Side-chain requirements for binding a Streptomyces helix-turn-helix protein

Covering a surface on which nonpolar side chains lie among polar and charged ones means excluding water without stranding groups that need hydrogen bonds. That problem is posed by a largely helical site on the target, a sigma factor-like helix-turn-helix DNA-binding protein from Streptomyces. All structures and outcomes here are model predictions, untested by experiment.

Target sequence: MCWRQATPLDAPGENPIGEEDRQLLILLVSGLKDEAIARQLGWSVRTMRRRMSRLLESLGAANRFQAGVIAARSGWL

The starting binder, an 85-residue minibinder with three helices, is the first running best: SSSSEEFGGLSLEKIEKIMELWKKLFPAVEDIPEMGEEQIEEVVEKFIDELAEIMGIDPEHKKELKEELMEFLLSLKEELKKENS

Computed backbone of the complex, before any changes:
């Protein structure tokens, strides 16, 4: 039994994930530290954290591991 | 799926390995309500050890990731037990 999603369909075609957000998602689920993620993207750590927070919110995820589960289930990875 | 070698320096092969590893995790997540803490710890250890092998993650960060994943799965177990009881 899967945990419930109260609102949207589980369809990859409706997510607002742009290419930069997809790159961030992949780095997030790779296990890299915040500083390493920021360095790889050429961002400050503060910018990376802000973008990460927005990405997590758009996915309905509380943390990187929930985001990874959601993305894998939806086929975004 | 536009750029494969531009994902923060991750090769396509690494990305595929990470994706396969994450696919292994979510079936275990569905069984969490029936798992004891020791079983959950085994899942965490195996997942993080494999991730660290793919990405070359150092031991201190590996420990942090294990703690974070363990907290996530225990919290999830508690929420799912409320729905299944």

The first mutant is L25W+L51R. Binder Leu25 grazes target Val69, and binder Leu51 rests on target Ser30. As long as both edits are included, the binder is predicted to fall far short of the running best. No reliable complex emerges. Added bulk or a buried charge could be responsible, but the two cannot be separated.

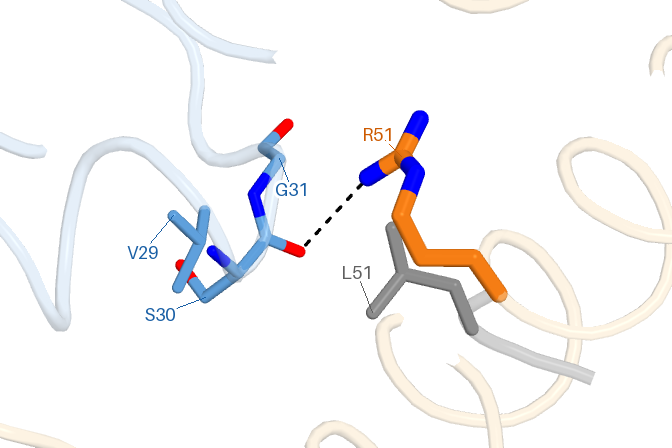
L51R, with the old side chain gray, the new one orange, and target Val29, Ser30 and Gly31 blue. In every panel, a dashed line is a polar contact in that particular model; the text counts only contacts that most of the models share.

In I18K+L80I, binder Ile18 lies against target Val29 and Ser30, while binder Leu80 has no lasting target contact. The predicted effect on binding, judged against the running best, is a large reduction. Again the binder finds no dependable placement, perhaps because lysine brings charge into a closely packed spot, although L80I may contribute.

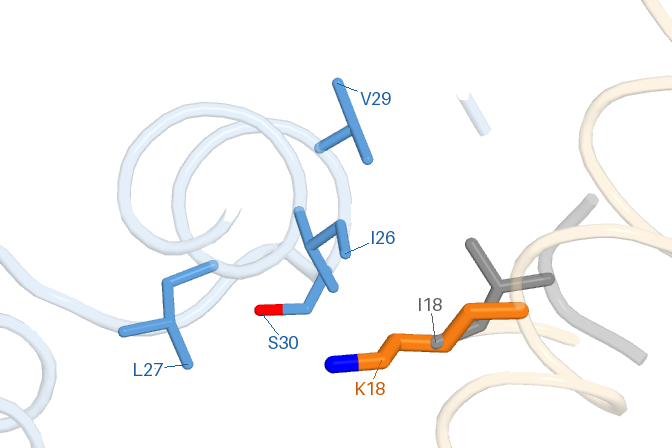
I18K beside target Ile26, Leu27, Val29 and Ser30.

E6H+G9V+H61E alters binder Glu6, which has no stable contact, Gly9, which brushes target Gln40, and His61, which hydrogen-bonds to the backbone of target Gly31 and touches target Lys33. Modelled with the target, this mutant seems a weaker binder. Only position 61 changes its contacts: glutamate still meets Lys33 but loses the hydrogen bond, plausibly because it cannot donate one. The loop edits may also matter.

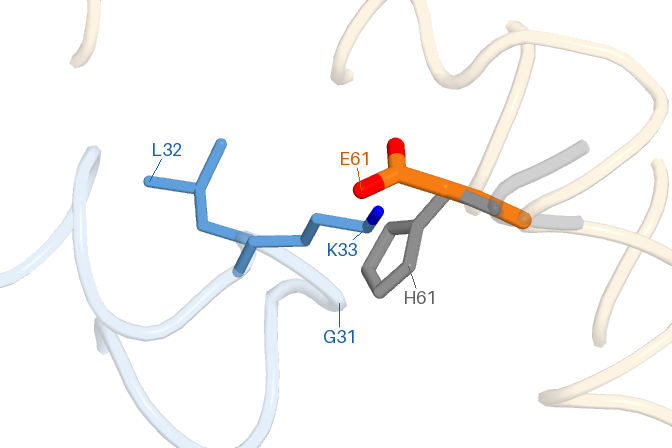
H61E beside target Gly31, Leu32 and Lys33.

F7I replaces a binder loop residue lying on target Gln23 and Ile26. Under this edit, predicted binding is essentially unaffected. Isoleucine reaches both residues, suggesting that the aromatic ring is dispensable.

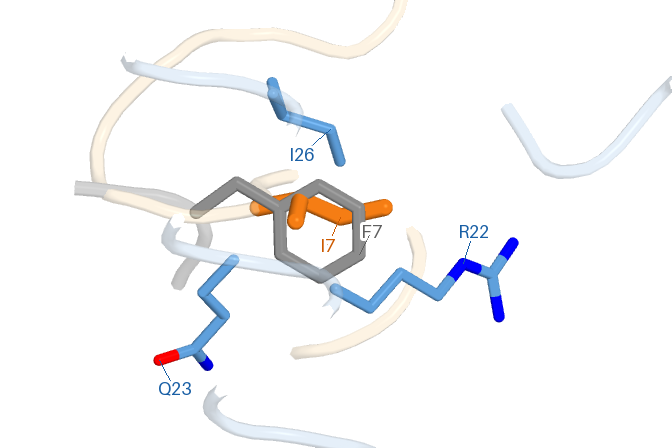
F7I beside target Arg22, Gln23 and Ile26.

In G8A+M19K, binder Gly8 skims target Leu27 and Gln40, and binder Met19 touches target Leu77. The modelled interface is likely better than that of the running best, and both edits are carried forward. Ala8 packs against target Gln23 and Leu27, and its backbone hydrogen-bonds to Gln40. Lys19 retains Leu77, while binder Ile18 loses target Val29. A better-seated loop is a plausible explanation, though neither edit is tested alone.

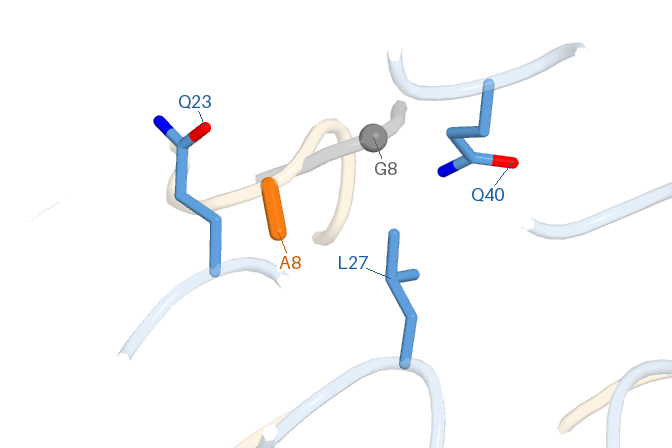
G8A beside target Gln23, Leu27 and Gln40.

F47T+L51I changes binder Phe47, which meets target Phe65, and binder Leu51, on target Ser30. With these edits, the binder is expected to underperform the running best. Thr47 holds no contact, and Ile51 only grazes target Ser30 and Gly31. Both replacements branch near the backbone and probably lack the necessary reach.

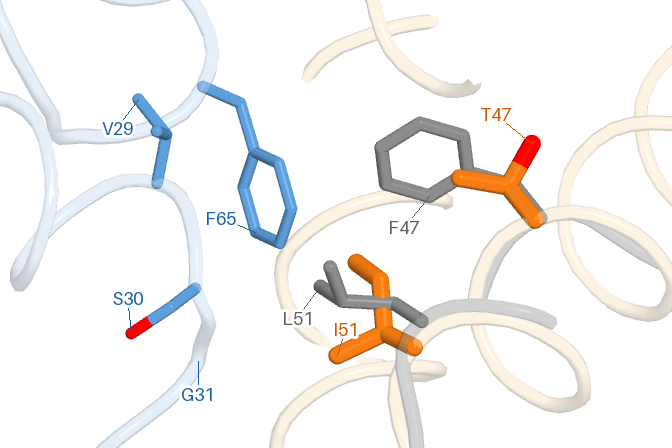
F47T+L51I beside target Val29, Ser30, Gly31 and Phe65.

L10N replaces the binder leucine resting on target Leu27. Its computed effect is a reduction in binding. Asparagine makes no lasting contact, the binder shifts, and binder Phe7 loses target Glu19, Arg22 and Gln23. A nonpolar side chain here appears to anchor the loop.

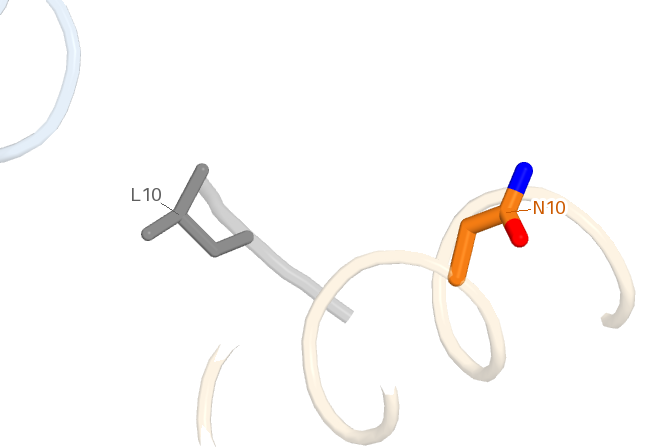
L10N, with the old binder superimposed on the new pose and no target residue near enough to draw.

L65F alters binder Leu65, which contacts target Gly31 and Phe65. In the modelled complex, the mutant appears to bind more weakly. The ring keeps both contacts, but binder Ile48 loses target Phe65, and binder Glu68 loses its salt bridge to target Arg64. The extra bulk presumably displaces its neighbours.

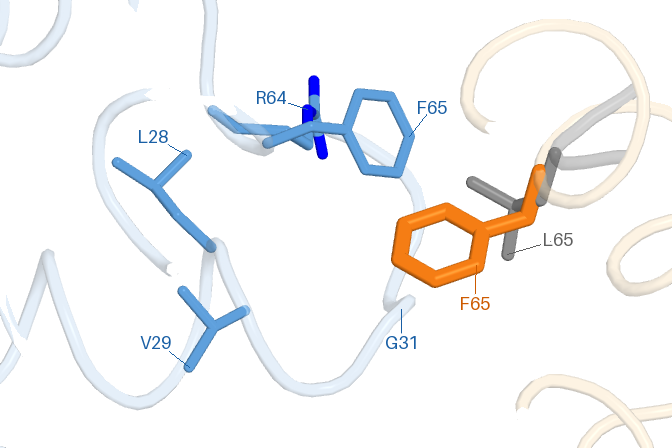
L65F beside target Val29, Gly31, Arg64 and Phe65.

W22Y concerns binder Trp22, which hydrogen-bonds to the backbone of target Val29 and packs against target Val29, Phe65, Gly68 and Val69. Under W22Y, predicted binding is better, and the edit joins the running best. Tyrosine preserves all these interactions, so the contacts do not explain the gain. Its smaller ring may fit more comfortably while still supplying a hydrogen-bond donor.

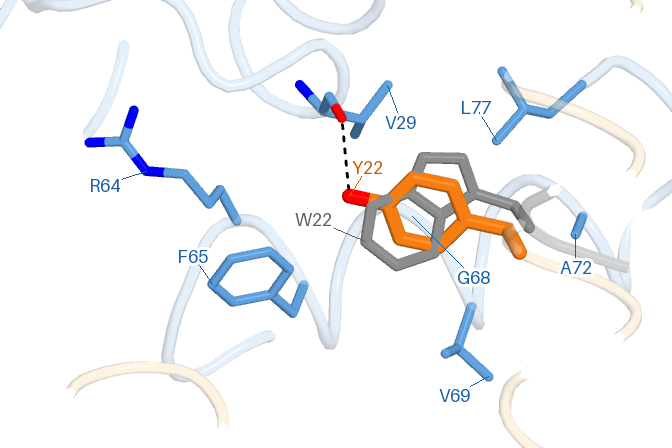
W22Y beside target Val29, Phe65, Gly68 and Val69.

F72W enlarges a binder ring lying on target Asn63 and Gln66. The computed interface is probably on a par with that of the running best, so phenylalanine stays. Tryptophan also reaches target Phe65, to no evident benefit; this position seems to accommodate either ring.

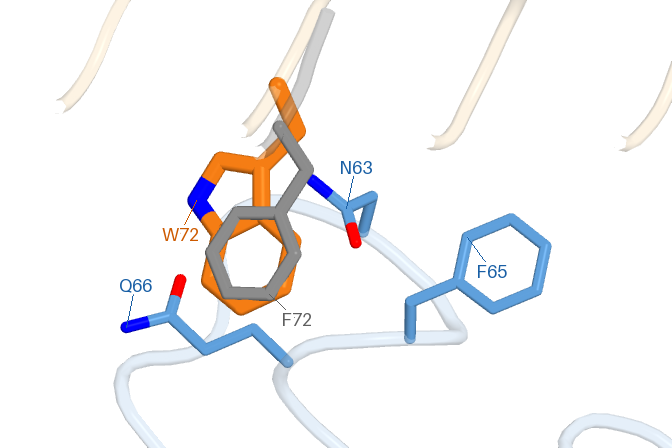
F72W beside target Asn63, Phe65 and Gln66.

L69R replaces another binder residue packed against target Phe65. As long as it is present, the binder is predicted to trail the running best by a wide margin. Arginine hydrogen-bonds to the backbone of target Val29, but the binder moves, and its Tyr22, Phe47 and Ile48 all lose Phe65. One polar contact apparently cannot repay the disruption of a hydrophobic cluster.

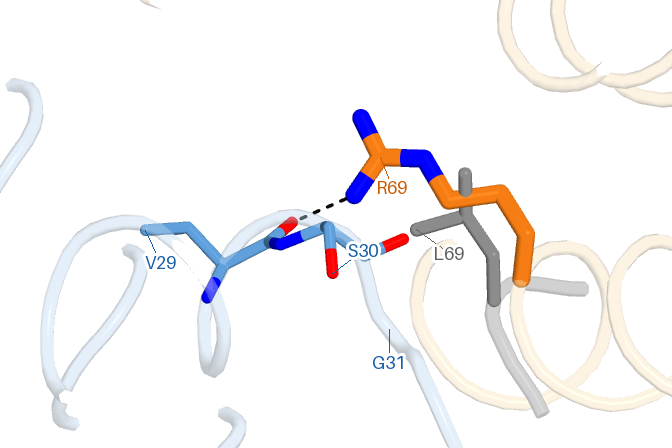
L69R beside target Val29, Ser30 and Gly31, with the old binder superimposed on the new pose.

H61R returns to the binder histidine that engages target Gly31 and Lys33. Judged against the running best, its predicted effect is neutral, and it is set aside. Arginine hydrogen-bonds to the backbones of target Gly31 and Leu32 but approaches target Arg64, so repulsion may offset the added bond.

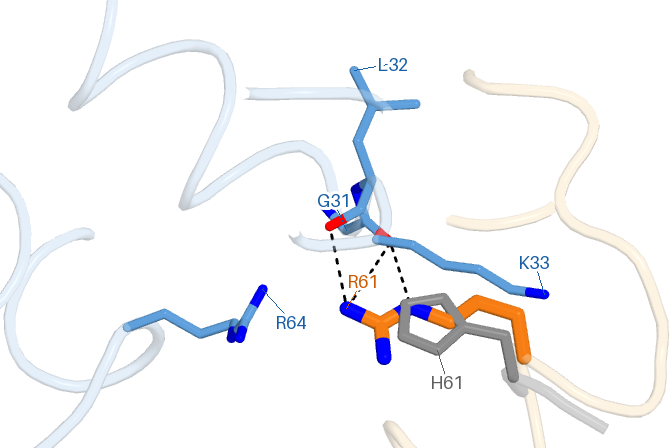
H61R beside target Gly31, Leu32, Lys33 and Arg64.

In V29I+I54V, neither binder Val29 nor Ile54 steadily touches the target. The modelled mutant is seemingly no different as a binder and is not retained. Ile29 just brushes target Val69 and Val54 makes no contact, consistent with conservative changes at the periphery.

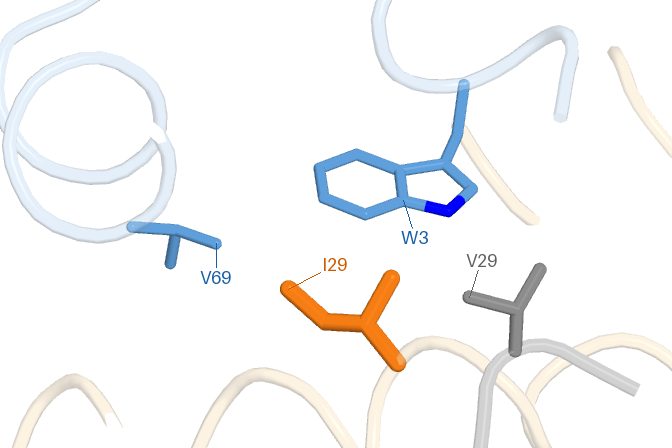
V29I beside target Trp3 and Val69, with the old binder superimposed on the new pose.

F7I+L10V+H61R changes binder Phe7, on target Arg22, Gln23 and Ile26; Leu10, on target Leu27; and His61, at target Gly31 and Lys33. Under these edits, binding is predicted to improve, and all three are adopted. Ile7 and Val10 converge on Ile26, Arg61 again bonds to the Gly31 and Leu32 backbones, and binder Lys19 and Leu25 gain target Ala72 and Val69, respectively. F7I and H61R were each neutral in earlier mutants, which points to L10V or to the combination, without distinguishing them.

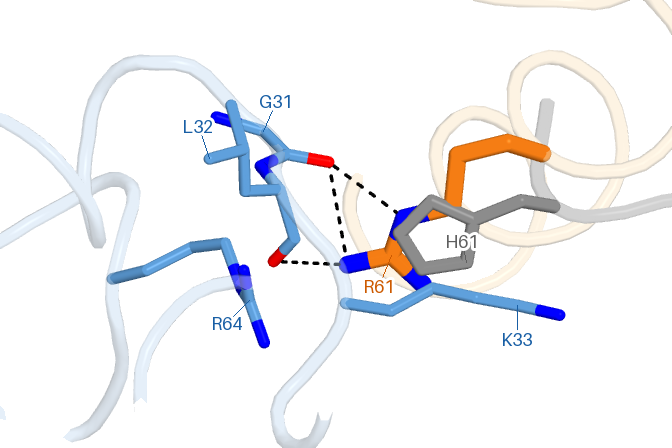
H61R within the triple mutant, beside target Gly31, Leu32, Lys33 and Arg64.

E83A replaces a binder glutamate with no lasting target contact. The predicted interface likely equals that of the running best, which stands. Alanine makes no contact either, so the position probably lies outside the interface.

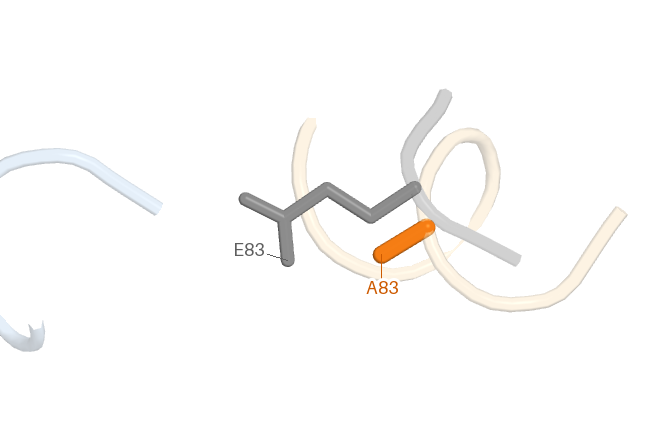
E83A, with no target residue near enough to draw.

V29I+D31K alters binder Val29 and Asp31, neither in steady contact with the target. With both edits, the binder is expected to track the running best closely, and neither is kept. Ile29 meets target Val69, while Lys31 stays unengaged. Binder Phe26 gains target Ala72 and Arg73, but binder Lys19, Lys23 and Leu25 lose contacts, suggesting an even exchange.

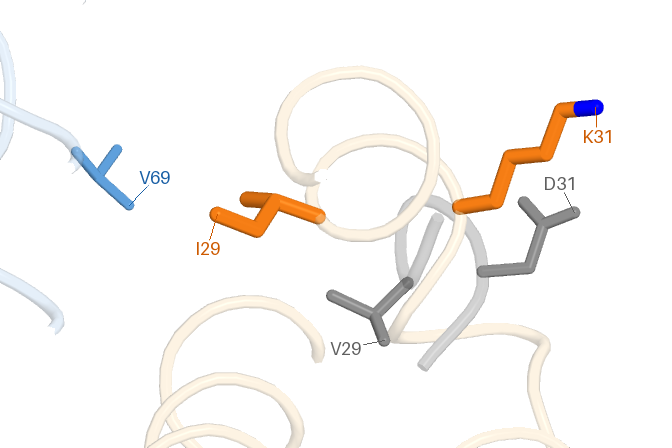
V29I+D31K, with target Val69.

In K19L+L65A+E68P, binder Lys19 touches target Ala72 and Leu77 and hydrogen-bonds to the latter's backbone. Binder Leu65 contacts target Gly31 and Phe65, and binder Glu68 touches Phe65 and pairs with target Arg64. The computed effect is a large reduction in binding. Leu19 keeps the packing without the hydrogen bond, Ala65 and Pro68 disengage, and binder Arg61 loses its bond to Gly31. Proline may also distort the third helix, but no single edit can be blamed.

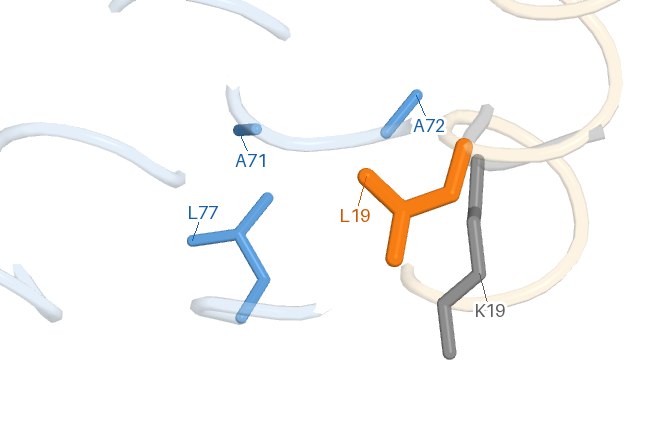
K19L beside target Ala71, Ala72 and Leu77.

The best design overall carries F7I+G8A+L10V+M19K+W22Y+H61R. It is predicted to bind far better than the start, with a confidently modelled interface.

Final sequence: SSSSEEIAGVSLEKIEKIKELYKKLFPAVEDIPEMGEEQIEEVVEKFIDELAEIMGIDPERKKELKEELMEFLLSLKEELKKENS

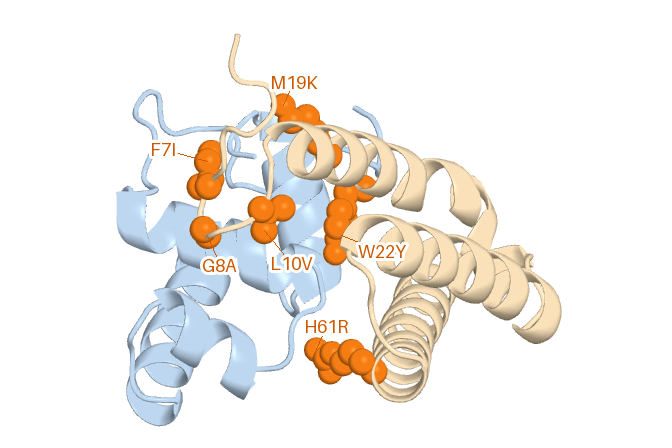
The final complex, with the target pale blue, the binder pale orange, and side chains that differ from the start as orange spheres.

The predictions favor a hydrophobic enclosure for target Phe65, built from binder Tyr22, Phe47, Ile48, Leu65, Leu69 and Phe72, with Glu68 pairing with target Arg64 alongside. Tyrosine is preferred to tryptophan at binder position 22, and leucine to phenylalanine at 65, whereas 72 accepts either ring tried. They also favor small or branched nonpolar residues at binder positions 7, 8 and 10 over target Ile26 and Leu27, and retention of binder Ile18 and Leu51 against target Ser30.

Polar groups fare best where they meet the target backbone without disturbing this packing: binder Tyr22 at Val29, Arg61 at Gly31 and Leu32, and Lys19 at Leu77. The models disfavor charge at binder position 69 and asparagine at 10. Less certainly, since these edits came with others, they discourage charge at 18 or 51, shortened side chains at 47 or 65, glutamate at 61 and proline at 68.